Mutating a nanobody against a bacterial plasmid stabilization protein

The target was a small bacterial protein annotated as part of a plasmid stabilization system. Its site combined a strand near the N-terminus with a helical surface bearing both hydrophobic and charged side chains.

Target sequence: MWQVEYTKRFLKELAALPAEIKSRIEPIVFQFLESDNPFALGYLEKMKGYADKYKIRVGDYRIGLTVDAPTKTLICQRVAHRRDIYRIFP

Starting nanobody: DVQLQESGGGLVQAGGSLRLSCAASGSLSSFFVVGWWRQAPGKEREFVARIFLGDDAALADSVKGRFTISIDSAENTLALQMNRLKPEDTAVYYCFAIRRKQYWGQGTQVTVSS

Folding the sequences together gives this model.
Amino acid sequence: MWQVEYTKRFLKELAALPAEIKSRIEPIVFQFLESDNPFALGYLEKMKGYADKYKIRVGDYRIGLTVDAPTKTLICQRVAHRRDIYRIFP
Amino acid sequence: DVQLQESGGGLVQAGGSLRLSCAASGSLSSFFVVGWWRQAPGKEREFVARIFLGDDAALADSVKGRFTISIDSAENTLALQMNRLKPEDTAVYYCFAIRRKQYWGQGTQVTVSS
């Protein structure tokens, strides 16, 4: 079973998103990612050039995650509009 | 390191009301999200309601207009007021809170008889 953690910055960024996008992201990060194999769910895309960085696309928004494989932990690091996310994550 | 304790569950007739409470071992204001999920027998756990940053509340469509979520700062408790209860509301209700990770209570049984 994989665990999910959240940075303060991620949670503040999520809280500030428009309600429609927030409602779509919340089930993913608070429910679905805590699974036996989150990589099989179809949400996680590996970021090119990084061993441990992934993203999730939800509409025009992107969630940046770090994978800590030894602890089976996904760390939700950032969430922002696709035009902004790659300046702040990784 | 965080403990959540639910109370207020029980047996109630359809159309009735119950008020659930959740007490935390630390200040509820230290969490970014607090809320309630429920699980009926043989079903997956289902979202009920949550408060983001203390004042941004959302409820599942199935409970809107019947349930109200609130924080009592003086008592340091999270509450779920459940009105016009239906048999379909029968479930174990879990308090949850989010800081760096998710924290869950042990659950309290709510049974709504027809």

Residues are numbered sequentially along each chain, without an antibody numbering scheme, and every mutation refers to the binder. All structures and outcomes came from computation, and none was measured experimentally. Each design was built on the best one so far, the incumbent, and compared with it.

The first design combined F32K, V33M and I98M. In the binder's CDR1, Phe32 had rested against target Lys8, Leu11 and Lys12, and Val33 against target Phe30, while Ile98 in CDR3 had met target Tyr6, Leu11 and Phe30. The design ranked far lower and could not be placed reliably on the target. A lysine introduced beside two target lysines may have been repelled.

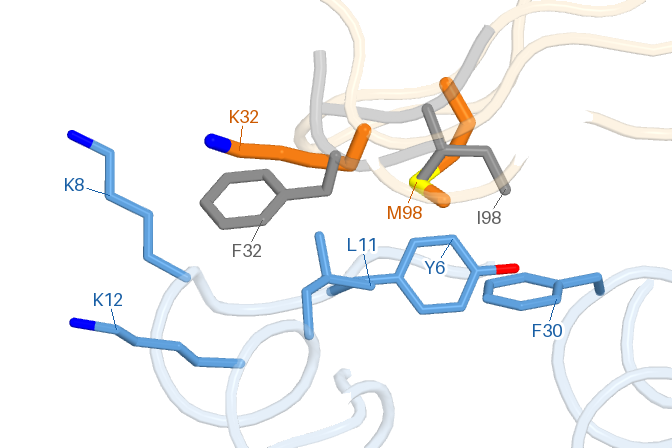
Mutations I98M and F32K near target Tyr6, Lys8, Leu11, Lys12 and Phe30, with old side chains gray, new ones orange and target residues blue. Here and below, any dashes link polar atoms that lie close in one sampled model; the discussion ignores those that don't recur across predictions.

Next came R50E, F52R and D56Y, all in CDR2. Binder Arg50 had formed a salt bridge with target Glu26, and binder Asp56 another with target Lys22. Binder Phe52 had covered target Leu14, Ala15, Lys22 and Glu26. The predicted loss was large, with no dependable binding geometry. Removing both bridges and placing an acid near Glu26 probably spoiled the charge match.

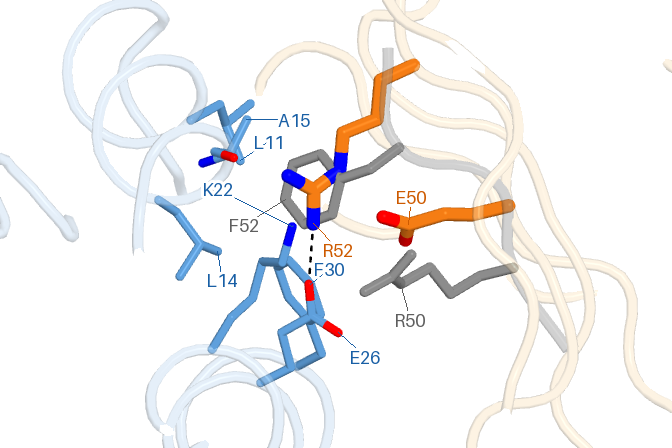
F52R and R50E beside target Leu14, Ala15, Lys22 and Glu26.

R50F, F52Y and I98L altered the binder's bridge to target Glu26, its neighboring aromatic ring and its contact with target Tyr6, Leu11 and Phe30. This design underperformed badly in silico. Its placement was uncertain, so contacts offered no explanation, although phenylalanine cannot supply arginine's charge.

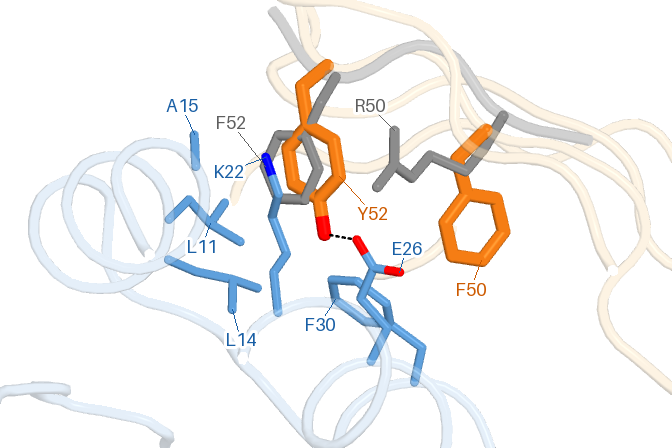
F52Y and R50F with target Leu14, Ala15, Lys22 and Glu26.

Another design paired R50P and I98L with R99Q, at an arginine that had only grazed target Tyr6 and Leu11. It was computed to be strongly unfavorable, and no convincing complex emerged. Proline could not keep the bridge to target Glu26 and may also have distorted the binder's backbone.

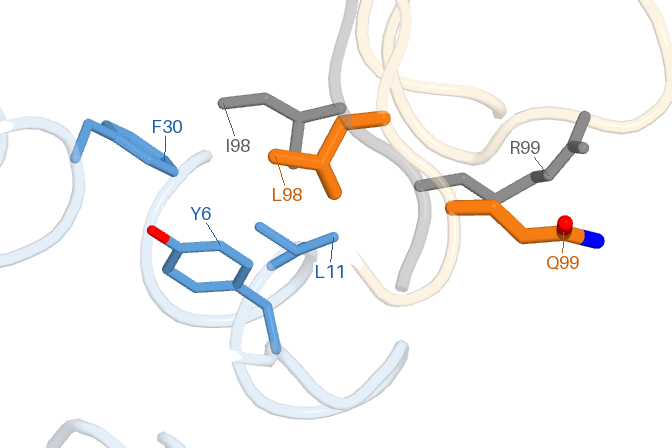
I98L and R99Q near target Tyr6, Leu11 and Phe30.

F52Y, I98A and K101R changed the binder's two packing residues Phe52 and Ile98, along with a lysine at the fringe of target Val4, Glu5 and Tyr6. The ranking was essentially unchanged, leaving the starting sequence as incumbent. Binder Tyr52 added a hydrogen bond to target Glu26, and binder Arg101 paired with target Glu5. These gains may have been offset by reduced packing at position 98 and the loss of binder Asp56's salt bridge.

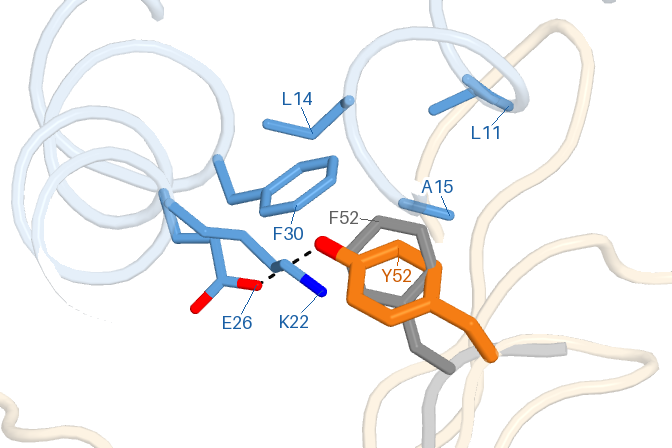
F52Y among target Leu14, Ala15, Lys22 and Glu26.

F52Y and K101R then appeared with F32A, which removed the ring lying against target Lys8, Leu11 and Lys12. This design ranked higher and became the incumbent. Binder Ala32 retained contact with target Leu11, and binder Tyr52 kept the old ring's packing while donating a hydrogen bond to target Glu26. Binder Arg101 only brushed the strand. The hydroxyl plausibly helped, but the previous design had it too, so the combination seemed to matter.

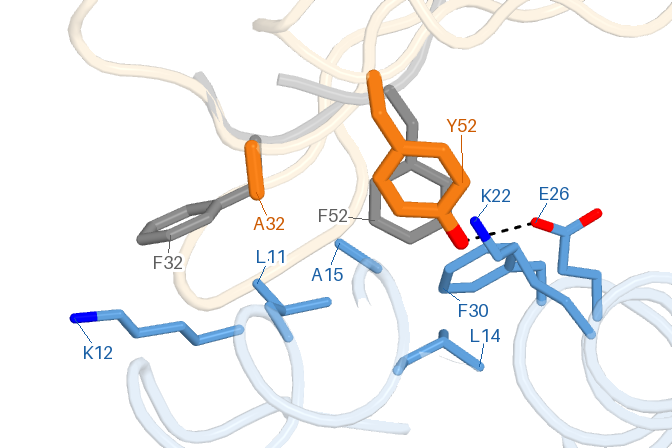
F52Y and F32A with target Leu11, Lys12, Ala15, Lys22 and Glu26.

A58E, R99A and Q102A followed. Binder Ala58 had made no lasting contact, Arg99 had skimmed target Tyr6 and Leu11, and Gln102 had hydrogen-bonded to the backbone of target Phe30. The result was a predicted gain, and all three mutations were carried forward. Binder Glu58 took over from Asp56 as the partner of target Lys22, binder Ala102 settled against target Tyr6, and framework Trp37 met target Glu26 and Pro27. A relocated salt bridge and a trimmer CDR3 may have let the surfaces fit more closely.

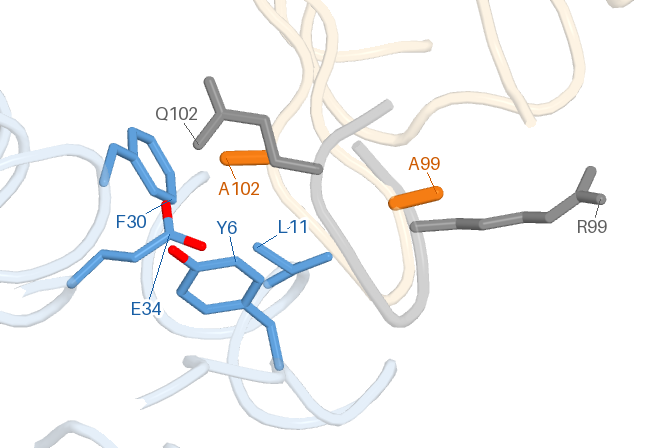
Q102A and R99A near target Tyr6, Leu11, Phe30 and Glu34.

The next mutations were L28I, D55Y and I98A. Binder Leu28 had no stable contact, Asp55 had scarcely reached target Ala15, and Ile98 still lay against target Tyr6, Leu11 and Phe30. The design outperformed the incumbent in silico and replaced it. Binder Tyr55 covered target Ala15 and Ala16, binder Ala98 and Phe96 both met target Phe30, and binder Ile28 stayed out of contact. Alanines leave room for a ring to lie against a helix, which may explain part of the gain.

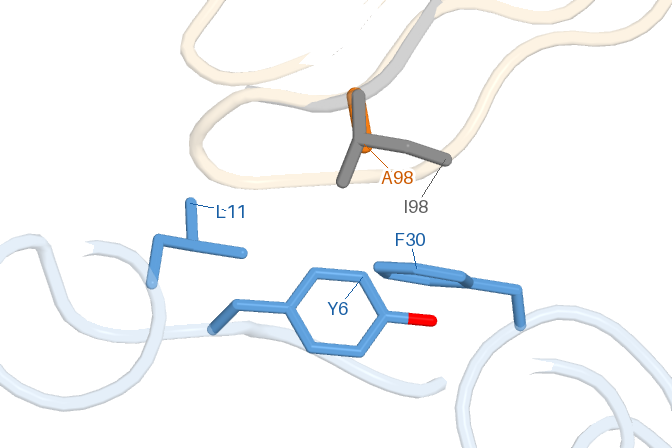
I98A beside target Tyr6, Leu11 and Phe30.

R50H, R100I and R101Y replaced three binder arginines. Besides its bridge to target Glu26, Arg50 had by now gained hydrogen bonds to target Ser23 and the Ala19 backbone. Arg100 and Arg101 had both paired with target Glu5, and Arg101 also bonded to target Gln3. The set was computed to be unfavorable. Binder His50 kept only a hydrogen bond to Glu26, while Ile100 and Tyr101 touched Glu5 without balancing its charge. Lost charge pairing was a likely cause.

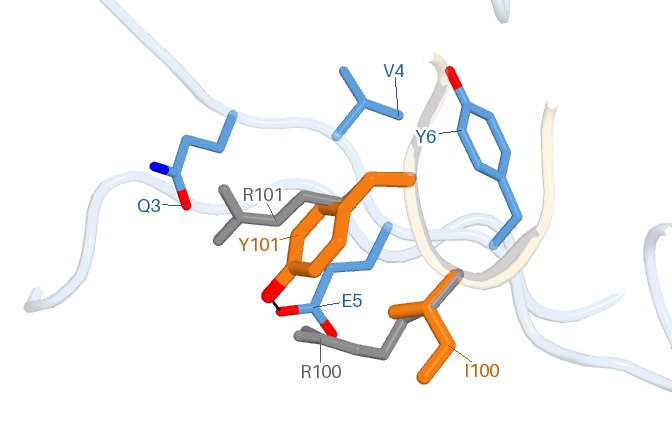
R101Y and R100I along target Gln3, Val4, Glu5 and Tyr6.

R50D, Y52G and R101I changed both binder residues bonded to target Glu26, plus the arginine reaching target Gln3 and Glu5. A large predicted loss followed, and the model found no trustworthy arrangement. Aspartate would face another acid and glycine would leave the helical patch uncovered, so either could have contributed.

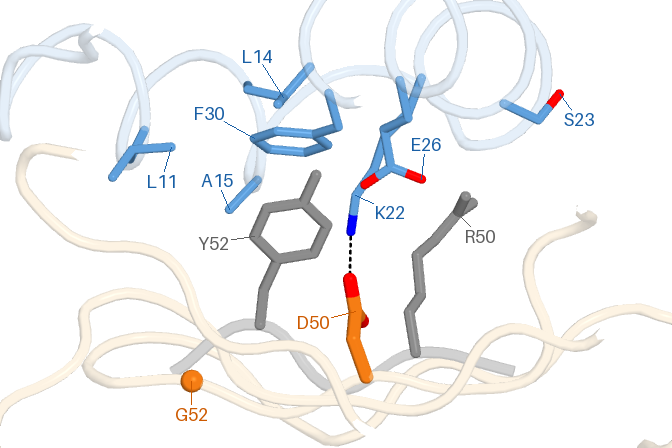
R50D and Y52G with target Leu14, Ala15, Lys22, Ser23 and Glu26.

In Y52M, Y55D and A99K, the old tyrosines had together covered target Leu14, Ala15, Ala16, Lys22 and Glu26, while the alanine had been marginal. The design ranked far below the incumbent. Binder Met52 preserved the packing but not the hydrogen bond to Glu26, Asp55 lost steady contact, and Lys99 remained peripheral. Binder Arg50 also let go of target Ala19, suggesting a broader loosening of CDR2.

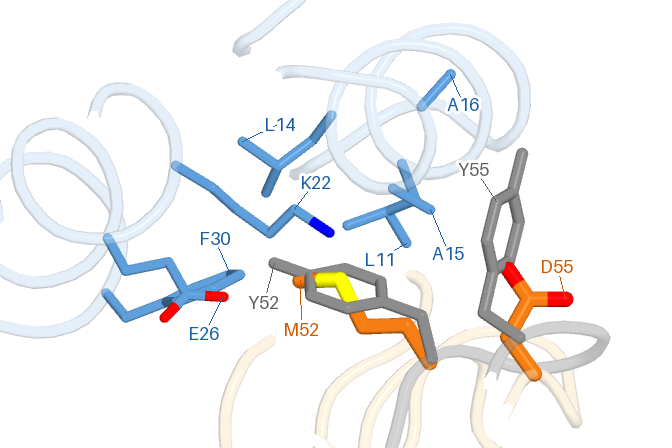
Y52M and Y55D near target Leu14, Ala15, Ala16, Lys22 and Glu26.

S29D, Y55F and D56P involved two binder positions without steady contacts and the ring over target Ala15 and Ala16. The computed effect was neutral, and the incumbent stayed. Binder Phe55 covered the same alanines, suggesting that the hydroxyl was dispensable here, and the other two positions remained unengaged.

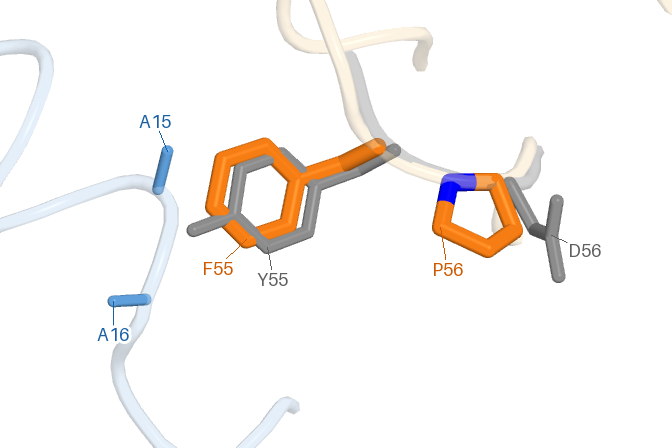
Y55F and D56P beside target Ala15 and Ala16.

L53A and A57P, at positions then making no regular contact, came with R100S. Binder Arg100 had paired with target Glu5 and shared a backbone hydrogen bond with target Tyr6. This design ranked about level and was not adopted. Binder Ser100 lost the salt bridge but kept the backbone bond, which needs no particular side chain. Binder Arg101 may have been a sufficient partner for Glu5.

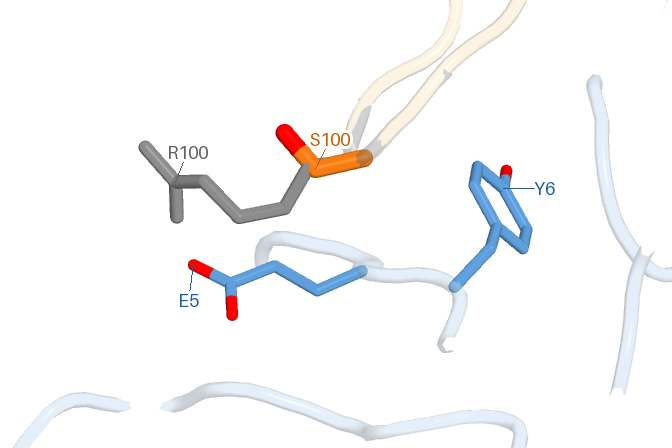
R100S next to target Glu5 and Tyr6.

R50K, Y52N and A99S altered the binder pair facing target Lys22 and Glu26, and the alanine near target Tyr6 and Leu11. In silico, the design underperformed by a wide margin. Binder Lys50 kept the salt bridge but lost the bonds to target Ala19 and Ser23, Asn52 hardly reached target Ala15, and Ser99 stayed marginal. Charge alone apparently could not replace arginine's branched hydrogen bonding and a ring's broad surface.

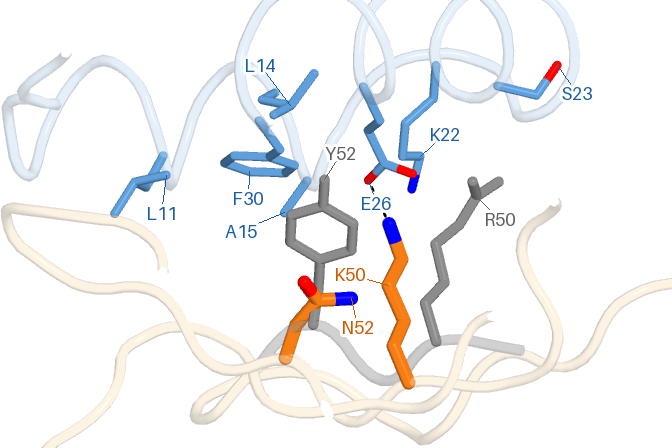
R50K and Y52N among target Ala15, Lys22, Ser23 and Glu26.

Y52F, Y55T and R100I removed the hydroxyl bonded to target Glu26, the ring on target Ala15 and Ala16, and one charge facing target Glu5. The design ranked lower. Binder Phe52 no longer engaged Glu26, Thr55 made no lasting contact, and Arg50 lost its bond to target Ala19. Since binder Ile100 kept the backbone bond, as the tolerated serine had, the CDR2 mutations were the likelier cause.

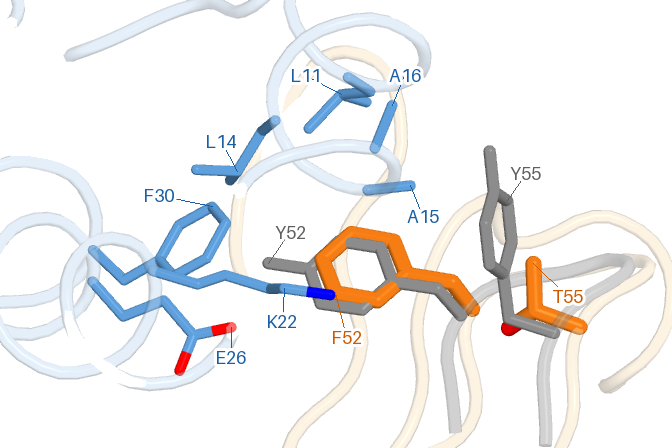
Y52F and Y55T with target Leu14, Ala15, Ala16, Lys22 and Glu26.

F31M, Y55Q and A99G replaced an unengaged phenylalanine, the tyrosine over target Ala15 and Ala16, and the peripheral alanine. Neither gain nor loss was predicted, so the incumbent remained. Binder Gln55 lay against target Ala15 and hydrogen-bonded to its backbone, while binder Ala102 picked up target Phe30. These contacts may have compensated for the missing ring.

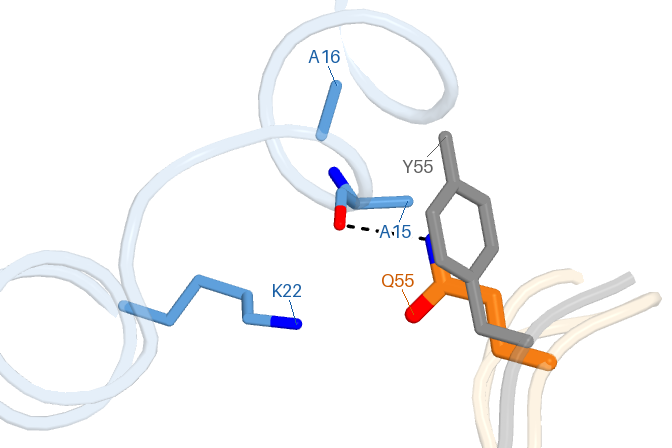
Y55Q near target Ala15, Ala16 and Lys22.

With Y55W, F96L and A102W, the old residues had touched target Ala15 and Ala16, Phe30, and Tyr6, respectively. The combination was computed to be highly unfavorable. Binder Trp55 kept its patch and Trp102 added contacts with target Phe30, but binder Leu96 and Trp104 both stopped packing against that ring. The bulky newcomer and the smaller leucine may have disrupted an aromatic cluster.

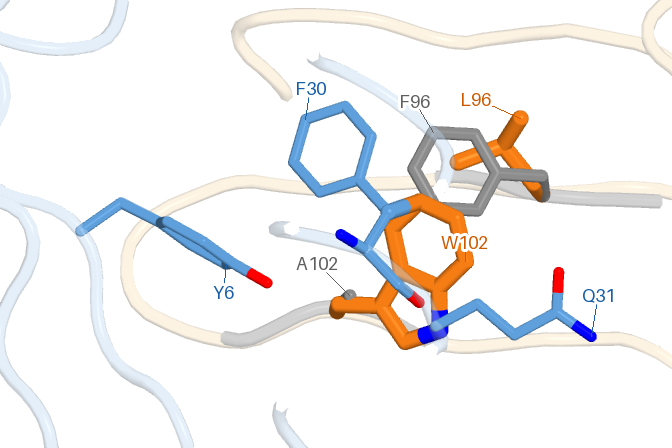
A102W and F96L beside target Tyr6, Phe30 and Gln31.

Y52R, Y55R and A99V exchanged the two tyrosines on the target's helical surface and the alanine near target Tyr6 and Leu11. By the model, this design was much less likely to bind, and its position on the target was unresolved. Two added positive charges probably suited neither the nonpolar patch nor nearby target Lys22.

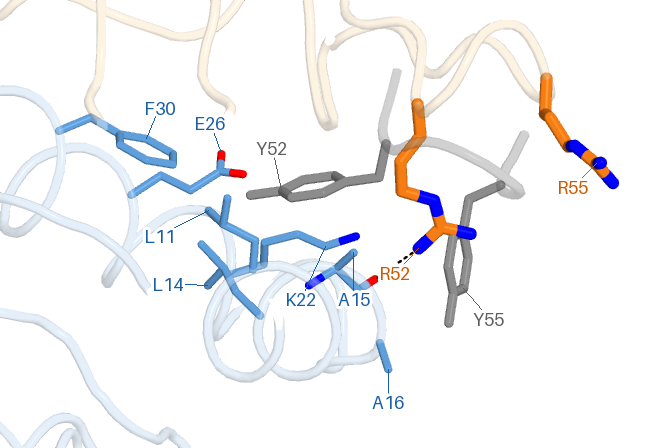
Y52R and Y55R with target Leu14, Ala15, Ala16, Lys22 and Glu26.

The best design overall was the incumbent established by L28I, D55Y and I98A, which also carried F32A, F52Y, A58E, R99A, K101R and Q102A. It ranked far higher than the starting nanobody.

Final sequence: DVQLQESGGGLVQAGGSLRLSCAASGSISSFAVVGWWRQAPGKEREFVARIYLGYDAELADSVKGRFTISIDSAENTLALQMNRLKPEDTAVYYCFAAARRAYWGQGTQVTVSS

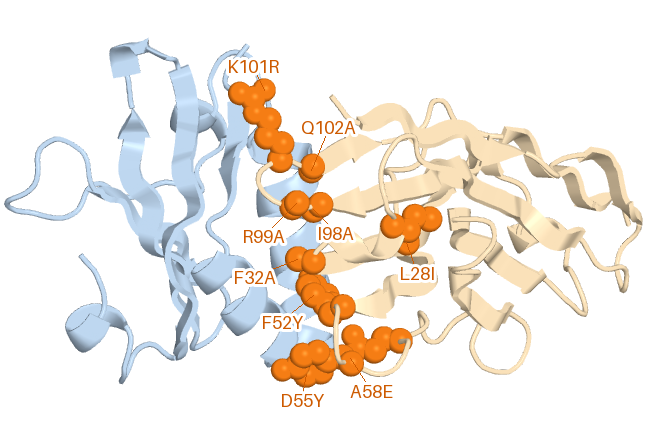
The whole final complex, with the target pale blue, the binder pale orange and side chains differing from the start as orange spheres.

Against the target's helices, the predictions favored arginine at binder position 50 and tyrosine at 52, both engaging target Glu26, with glutamate at 58 opposite target Lys22. Every design that replaced Arg50 or put a nonaromatic residue at 52 ranked lower, although none tested these mutations alone. Binder position 55 was more permissive, accepting tyrosine, phenylalanine or glutamine against target Ala15.

Around target Phe30, the predictions favored binder Val33, Phe96 and Trp104, with small residues at 98 and 102, and alanine at 32 against target Leu11. Along the strand, they favored a backbone hydrogen bond from binder position 100 to target Tyr6 and an arginine at 101 for target Glu5. They argued against an acid at binder position 50, positive charges at 32, 52 or 55, and trading the ring at 96 for bulk at 102.